User: The target is a putative calmodulin from Entamoeba, possibly a single domain: MSSLTEEQKKKFKATFKHYDKDKDGQITFEELGQILRGMGRNTTDVEIYQMQQIHGSDKLDEATYLALLAQKLQEPDSVEEIQKAFDTFFGPGKTTITVDEFKAMMMEFGERVSEDEADELVKDIGLNKEGCIDIKRFIDHVFESK

The starting minibinder is: ETLREFLKRRIVERGEELFANAGGLPPEWIIEFRKEFERVMNDDDEVSEEELEKLLEKIQNARYLVYVIKYALYRRRMRKKKEDDDDSN

Computed backbone of the complex, before any changes:
Amino acid sequence: MSSLTEEQKKKFKATFKHYDKDKDGQITFEELGQILRGMGRNTTDVEIYQMQQIHGSDKLDEATYLALLAQKLQEPDSVEEIQKAFDTFFGPGKTTITVDEFKAMMMEFGERVSEDEADELVKDIGLNKEGCIDIKRFIDHVFESK
Amino acid sequence: ETLREFLKRRIVERGEELFANAGGLPPEWIIEFRKEFERVMNDDDEVSEEELEKLLEKIQNARYLVYVIKYALYRRRMRKKKEDDDDSN
């Protein structure tokens, strides 16, 4: 069974302290969800609801937080989670997305990204022979430094 | 709070946030997605818990992909800032 390394614990403790704004030694399960998504995990609201129901409170201390992170690091990596999200949203088996679809996500959902920023990100990812964005290349871009 | 109440509350919260800033003329797939959301908001008694769970997962996946894209934009800004600092010296 995996355990957190000392370097991982140090990093995760710093993150916990950042979210513990009241300095009461606790964070909410909603904040846990934000932290997991910041680590590249696609933890659903249903999963968070279930964890909260088992725990019996809307808040958790640092020890519980670290235990839940150690457990989650044994699940599929974040690349696979991004792929599953694309499959669920755009349909199974889709390996590409059009430039217009990709830009619509950036410009129509949540806080709007400017068209110039969207165009620059598309340029960094690059297009395939058909003029579309390769989903795997986008995922690689997210997690790899050039 | 029951599972049904939780699901409806989260769908409203996450969906309103997700669709808050729709700008020009969205493509049809976003229009249809928005219609799914609005049906749930307007039809409390006819939507099963399974349908609510599926819609919430779809909303959550959309929010997650937007987050991943914004993370990529953030990293891009940090790389350009670093390159500018290196070049200026």

Where does it sit?

Advisor: Its third helix lies across a hydrophobic target surface including Ile82, Phe86, Phe89, Met105, Phe109 and Phe138, and reaches the acidic Glu117, Glu120 and Asp124. Its second helix also covers target Phe89 and Phe109, while its first meets target Asp45 and Tyr49. All structures and binding changes here are computed by a model, not measured. Each candidate builds on the template, the best design so far.

User: What do R10K and F19Y do?

Advisor: They are predicted to impair binding greatly. Lys10 stays against target Asp45 and adds a salt bridge to Glu30, but Tyr19 loses the phenylalanine's contact with target Phe109. Nearby hydrogen bonds to target Glu108 and Gly110 also disappear.

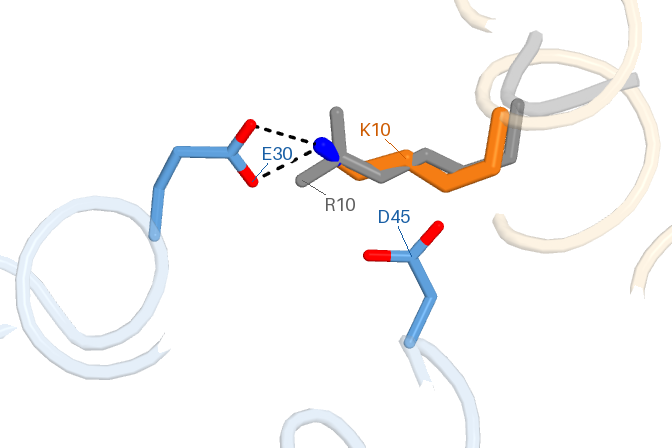
R10K beside target Glu30 and Asp45, with the old side chain gray, the new one orange and target residues blue. In every panel, a dashed line is a polar contact in that particular model; the discussion ignores those that don't recur across predictions.

User: And F6Y with Y64F?

Advisor: Expected affinity is about the same. Tyr6 gains a hydrogen bond to the target backbone at Asp45, while Phe64 gives up one at target Gly40. Both rings keep their packing.

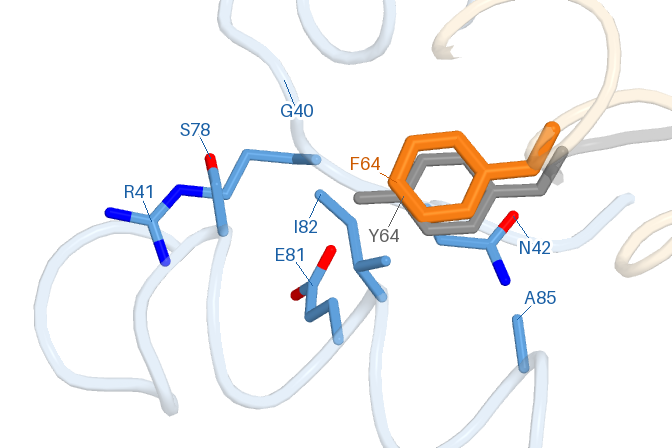
Y64F near target Gly40, Asn42, Glu81 and Ile82.

User: What about F6Y with I69M?

Advisor: This candidate is predicted to bind better and becomes the template. Tyr6 makes the same new hydrogen bond, and Met69 meets target Phe102, Met105, Met106 and Phe138, as isoleucine does. Flexible methionine may fit that pocket more comfortably, though neither substitution is tested alone.

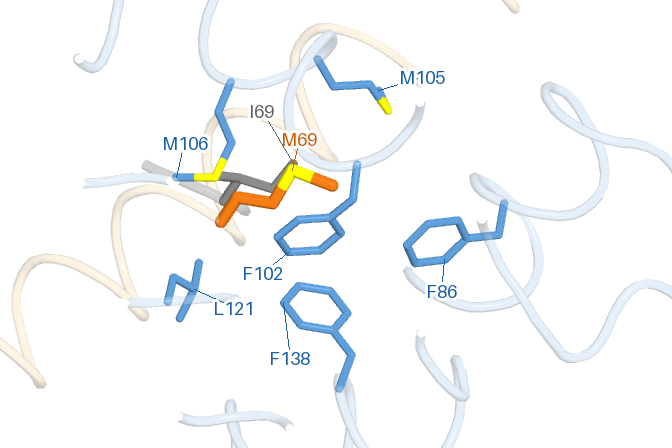
I69M among target Phe102, Met105, Met106 and Phe138.

User: How do R10I, N21P, F33K and R75L fare?

Advisor: They are expected to reduce affinity sharply. Ile10 loses the template's salt bridges to target Glu30 and Asp45, while Pro21 and Leu75 drop hydrogen bonds to the target backbone. Lys33 still reaches target Phe89 but leaves Phe109. Any of these losses could contribute.

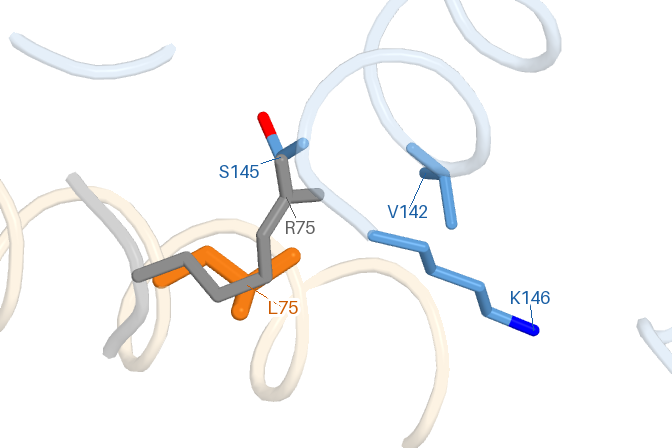
R75L near target Val142 and Ser145, with the old binder overlaid on the new pose.

User: What happens with R10K and P27L?

Advisor: Predicted binding hardly changes. Lys10 keeps the salt bridge to target Glu30, though not to Asp45. Leu27 only grazes target Ala104, but binder Leu25 takes up that contact. Lysine's tolerance here casts suspicion on F19Y earlier, although the templates differ.

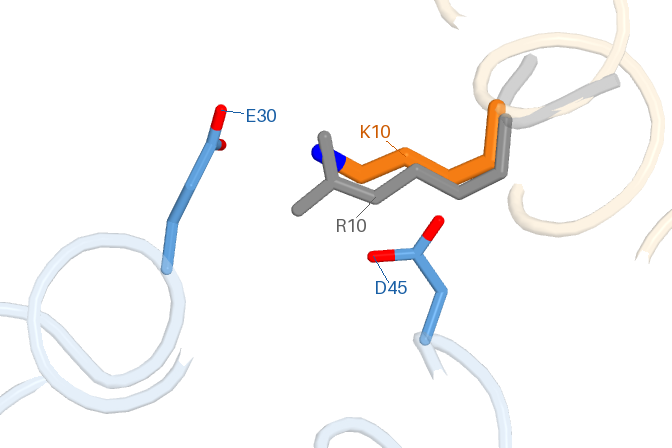
R10K beside target Glu30 and Asp45.

User: And L73Y with R76H?

Advisor: By the model, this candidate is about as likely to bind. Tyr73 trades target Met106 and Val113 for Glu120. His76 hydrogen-bonds to target Asp124 in place of arginine's salt bridges, and binder Arg77 loses its bridge too, suggesting that these charge pairs are dispensable.

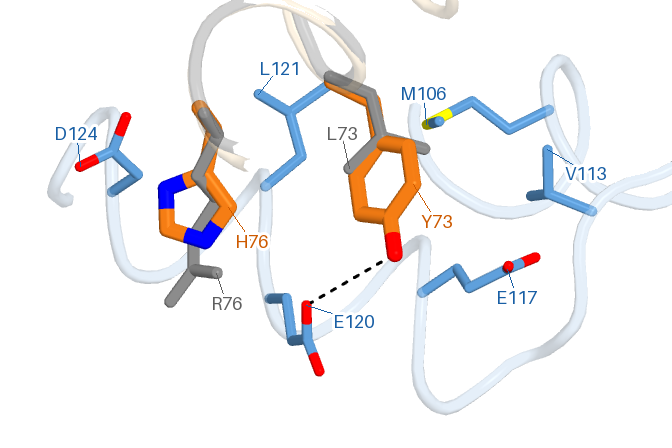
L73Y and R76H near target Glu117, Glu120, Leu121 and Asp124.

User: What of E1V and R10Q?

Advisor: Expected affinity holds level. Binder position 1 only brushes target Tyr49 either way. Gln10 replaces the salt bridges with a hydrogen bond to target Asp45, so a neutral polar side chain may suffice.

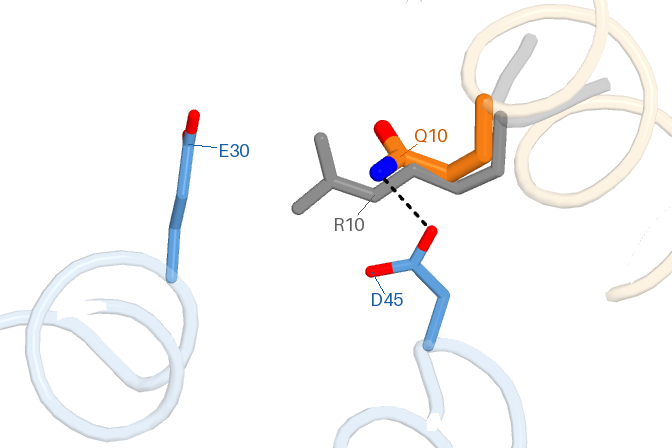
R10Q beside target Glu30 and Asp45.

User: How about R10F, E17Q, L25V and I30H?

Advisor: The candidate is predicted to bind far worse. Phe10 cannot pair with the target's acids, and His30 retains target Phe109 but loses isoleucine's packing against Ala104 and Glu108. Binder positions 17 and 25 make little or no contact before or after, so they seem less likely causes.

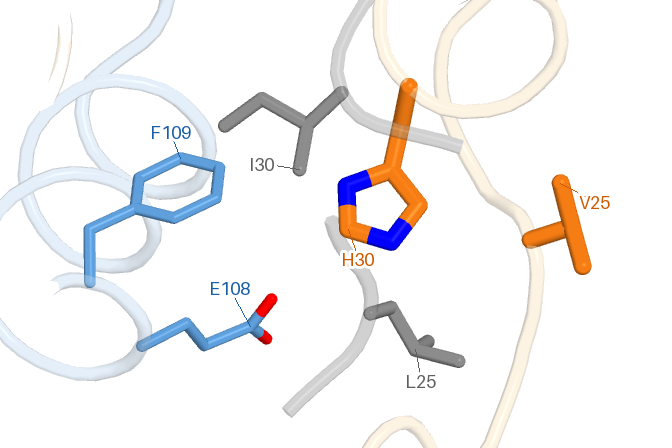
I30H and L25V with target Glu108 and Phe109, the old binder overlaid on the new pose.

User: What do Y64L and L65W do?

Advisor: They make the design much less likely to bind, by the model. Leu64 loses most of the ring's packing against target Asn42, Glu81 and Ile82. Trp65 keeps leucine's partners and also reaches target Ile135 and Phe138. The missing ring, crowding by tryptophan, or both may outweigh those additions.

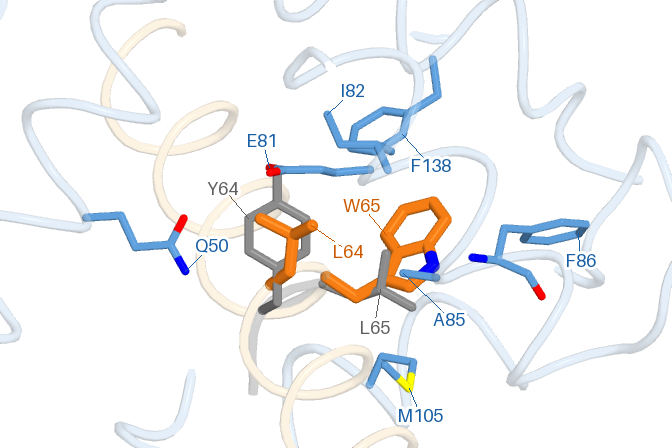
L65W and Y64L among target Ile82, Ala85, Phe86 and Met105.

User: And E1Q, N21Q, M69L and R75M?

Advisor: A large drop in affinity is expected. Gln1 changes little, and Leu69 keeps methionine's neighbors. However, Gln21 leaves target Arg112, and Met75 cannot donate arginine's hydrogen bonds to the backbone of target His141 and Val142. Binder Phe19 also comes off target Phe109, so the cause may be shared.

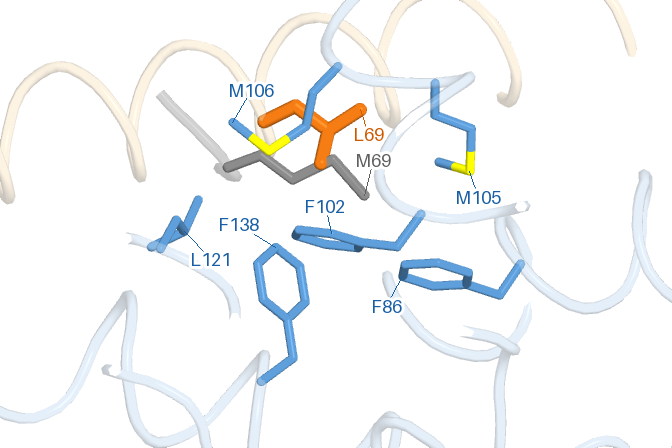
M69L among target Phe102, Met105, Met106 and Phe138.

User: What about N21V with L65N?

Advisor: These are predicted to impair binding severely. The model cannot place this candidate reliably, so its contacts are unknown. In the template, Asn21 hydrogen-bonds to target Gly110, and Leu65 nestles against target Ala85, Phe86 and Met105. Valine lacks that hydrogen-bonding side chain, and polar asparagine probably suits the greasy pocket poorly.

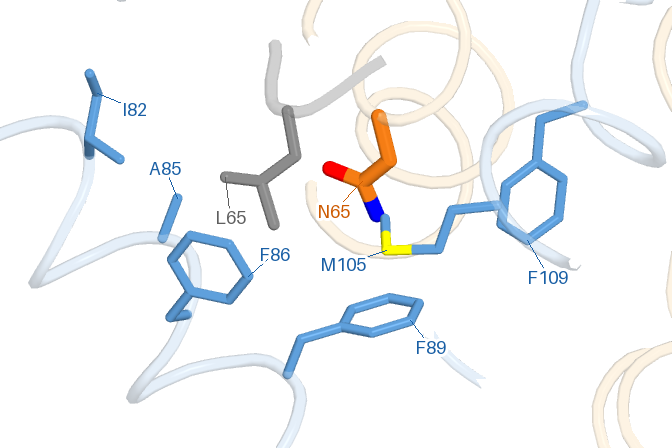
L65N near target Ala85, Phe86 and Met105, with the variant overlaid on the earlier design's pose.

User: How do R10L, P27K, A62T and A72M fare?

Advisor: Predicted binding is far worse. Thr62 keeps alanine's partners, and Met72 reaches beyond target Leu121 to Ile125, Phe138, His141 and Val142. But Leu10 forms no salt bridges, Lys27 leaves target Ala104, and binder Phe19 loses target Phe109. The extra packing either fails to compensate or perhaps strains the fit.

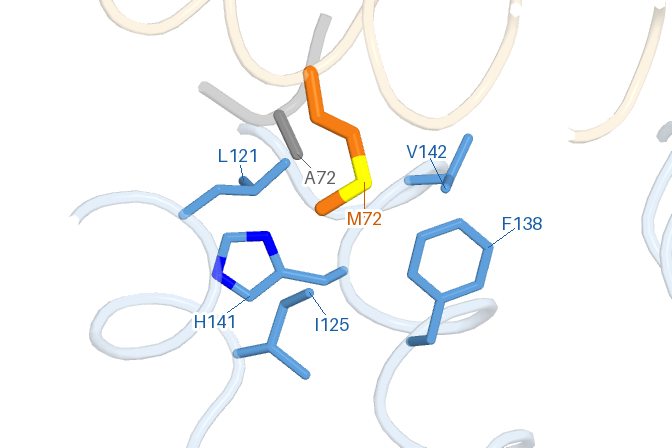
A72M among target Leu121, Ile125, Phe138, His141 and Val142.

User: And K58A with Y64F?

Advisor: No real change in affinity is expected. Ala58 still touches target Phe89, and Phe64 keeps tyrosine's contacts with target Asn42, Glu81 and Ile82. Neither the charge nor the hydroxyl appears necessary.

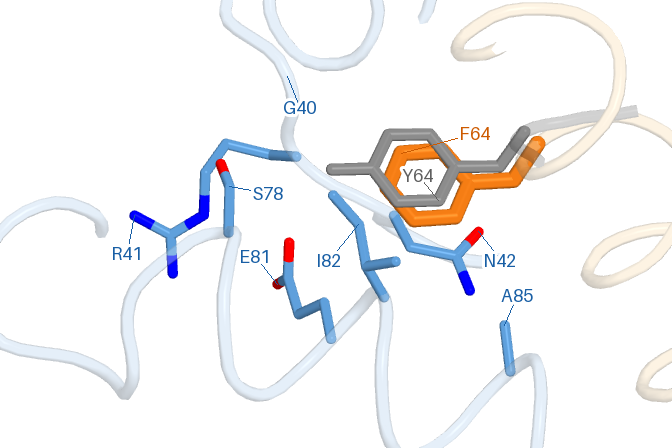
Y64F beside target Asn42, Glu81 and Ile82.

User: What happens with Q60M and R75K?

Advisor: The candidate is predicted to bind about as well as the template. Met60 exchanges glutamine's contacts with target Thr44 and Asp45 for Arg37. Lys75 preserves the hydrogen bonds to the backbone of target His141 and Val142, suggesting that either long, positive donor serves.

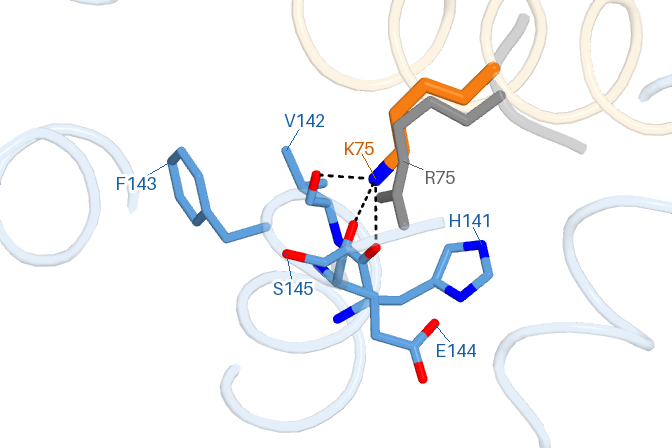
R75K near target His141 and Val142.

User: What about P26A, Y64F, Y67R and V68N?

Advisor: Together they are expected to enhance affinity, and this candidate becomes the template. Ala26 and Phe64 keep their predecessors' contacts, while the backbone of binder Gly23 regains a hydrogen bond to target Glu108. Arg67 skims target Arg37 and Arg41, where tyrosine has no lasting contact. Asn68 retains target Ile82 and Val142 but loses Phe138. These contacts do not clearly explain the gain.

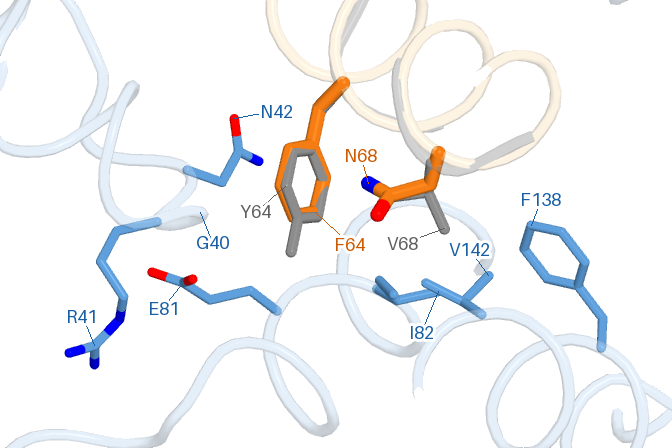
Y64F and V68N near target Asn42, Ile82, Phe138 and Val142.

User: And N61A with R76L?

Advisor: By the model, binding is about equally likely, so the template stays. Ala61 loses hydrogen bonds to target Asn42 and Thr88 but rests against Ala85 and Thr88. Leu76 lies along target Glu120 and Asp124 without a salt bridge, again suggesting that this charge is optional.

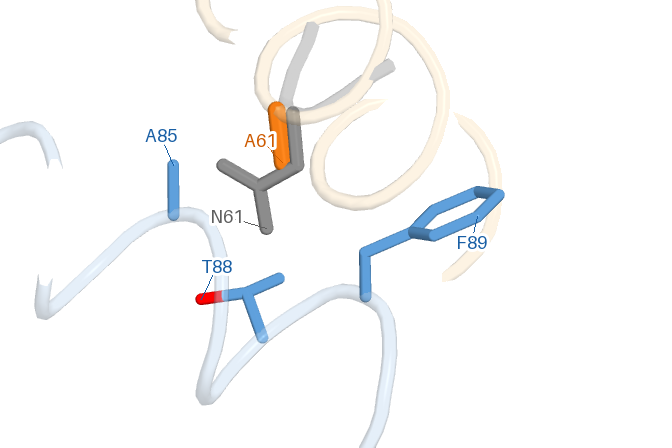
N61A near target Ala85, Thr88 and Phe89, with the old binder overlaid on the new pose.

User: Which design is best overall?

Advisor: The one carrying F6Y, P26A, Y64F, Y67R, V68N and I69M is predicted to bind far better than the start, with a confidently modelled interface. Its sequence is: ETLREYLKRRIVERGEELFANAGGLAPEWIIEFRKEFERVMNDDDEVSEEELEKLLEKIQNARFLVRNMKYALYRRRMRKKKEDDDDSN

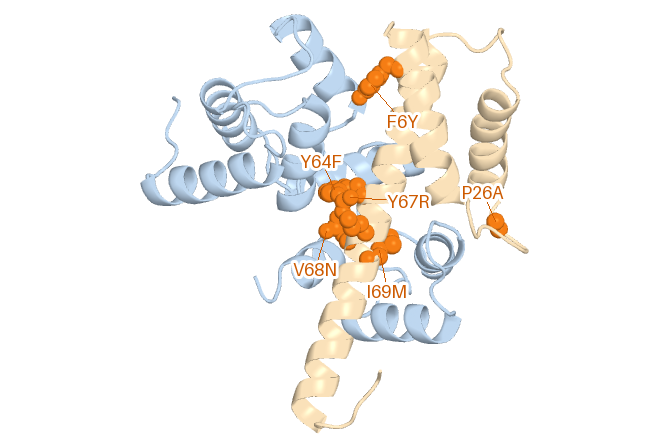
The final complex, with the target pale blue, the binder pale orange and side chains that differ from the start as orange spheres.

User: What does this target want from a binder?

Advisor: The predictions favor a well-fitted hydrophobic core, though the grouped substitutions make each position's role an inference. Binder Leu65 and Met69 fill the surface around target Phe86 and Met105, beside an aromatic ring at binder position 64. Binder Phe19, Trp29, Ile30 and Phe33 gather around target Phe109.

At the edges, they favor hydrogen-bonding side chains on the binder: Asn21 near target Gly110, arginine or lysine at 75 for the backbone of target His141 and Val142, and arginine at 10 near target Asp45, with glutamine or, in one setting, lysine tolerated. Binder positions 58, 60, 61, 73 and 76 appear more forgiving.

They disfavor candidates that make binder position 10 or 75 hydrophobic, replace Asn21, add polarity at 19, 30, 33 or 65, or remove the ring at 64. Extra bulk at 65 or 72 also warrants caution, since it adds contacts in candidates predicted to bind much worse.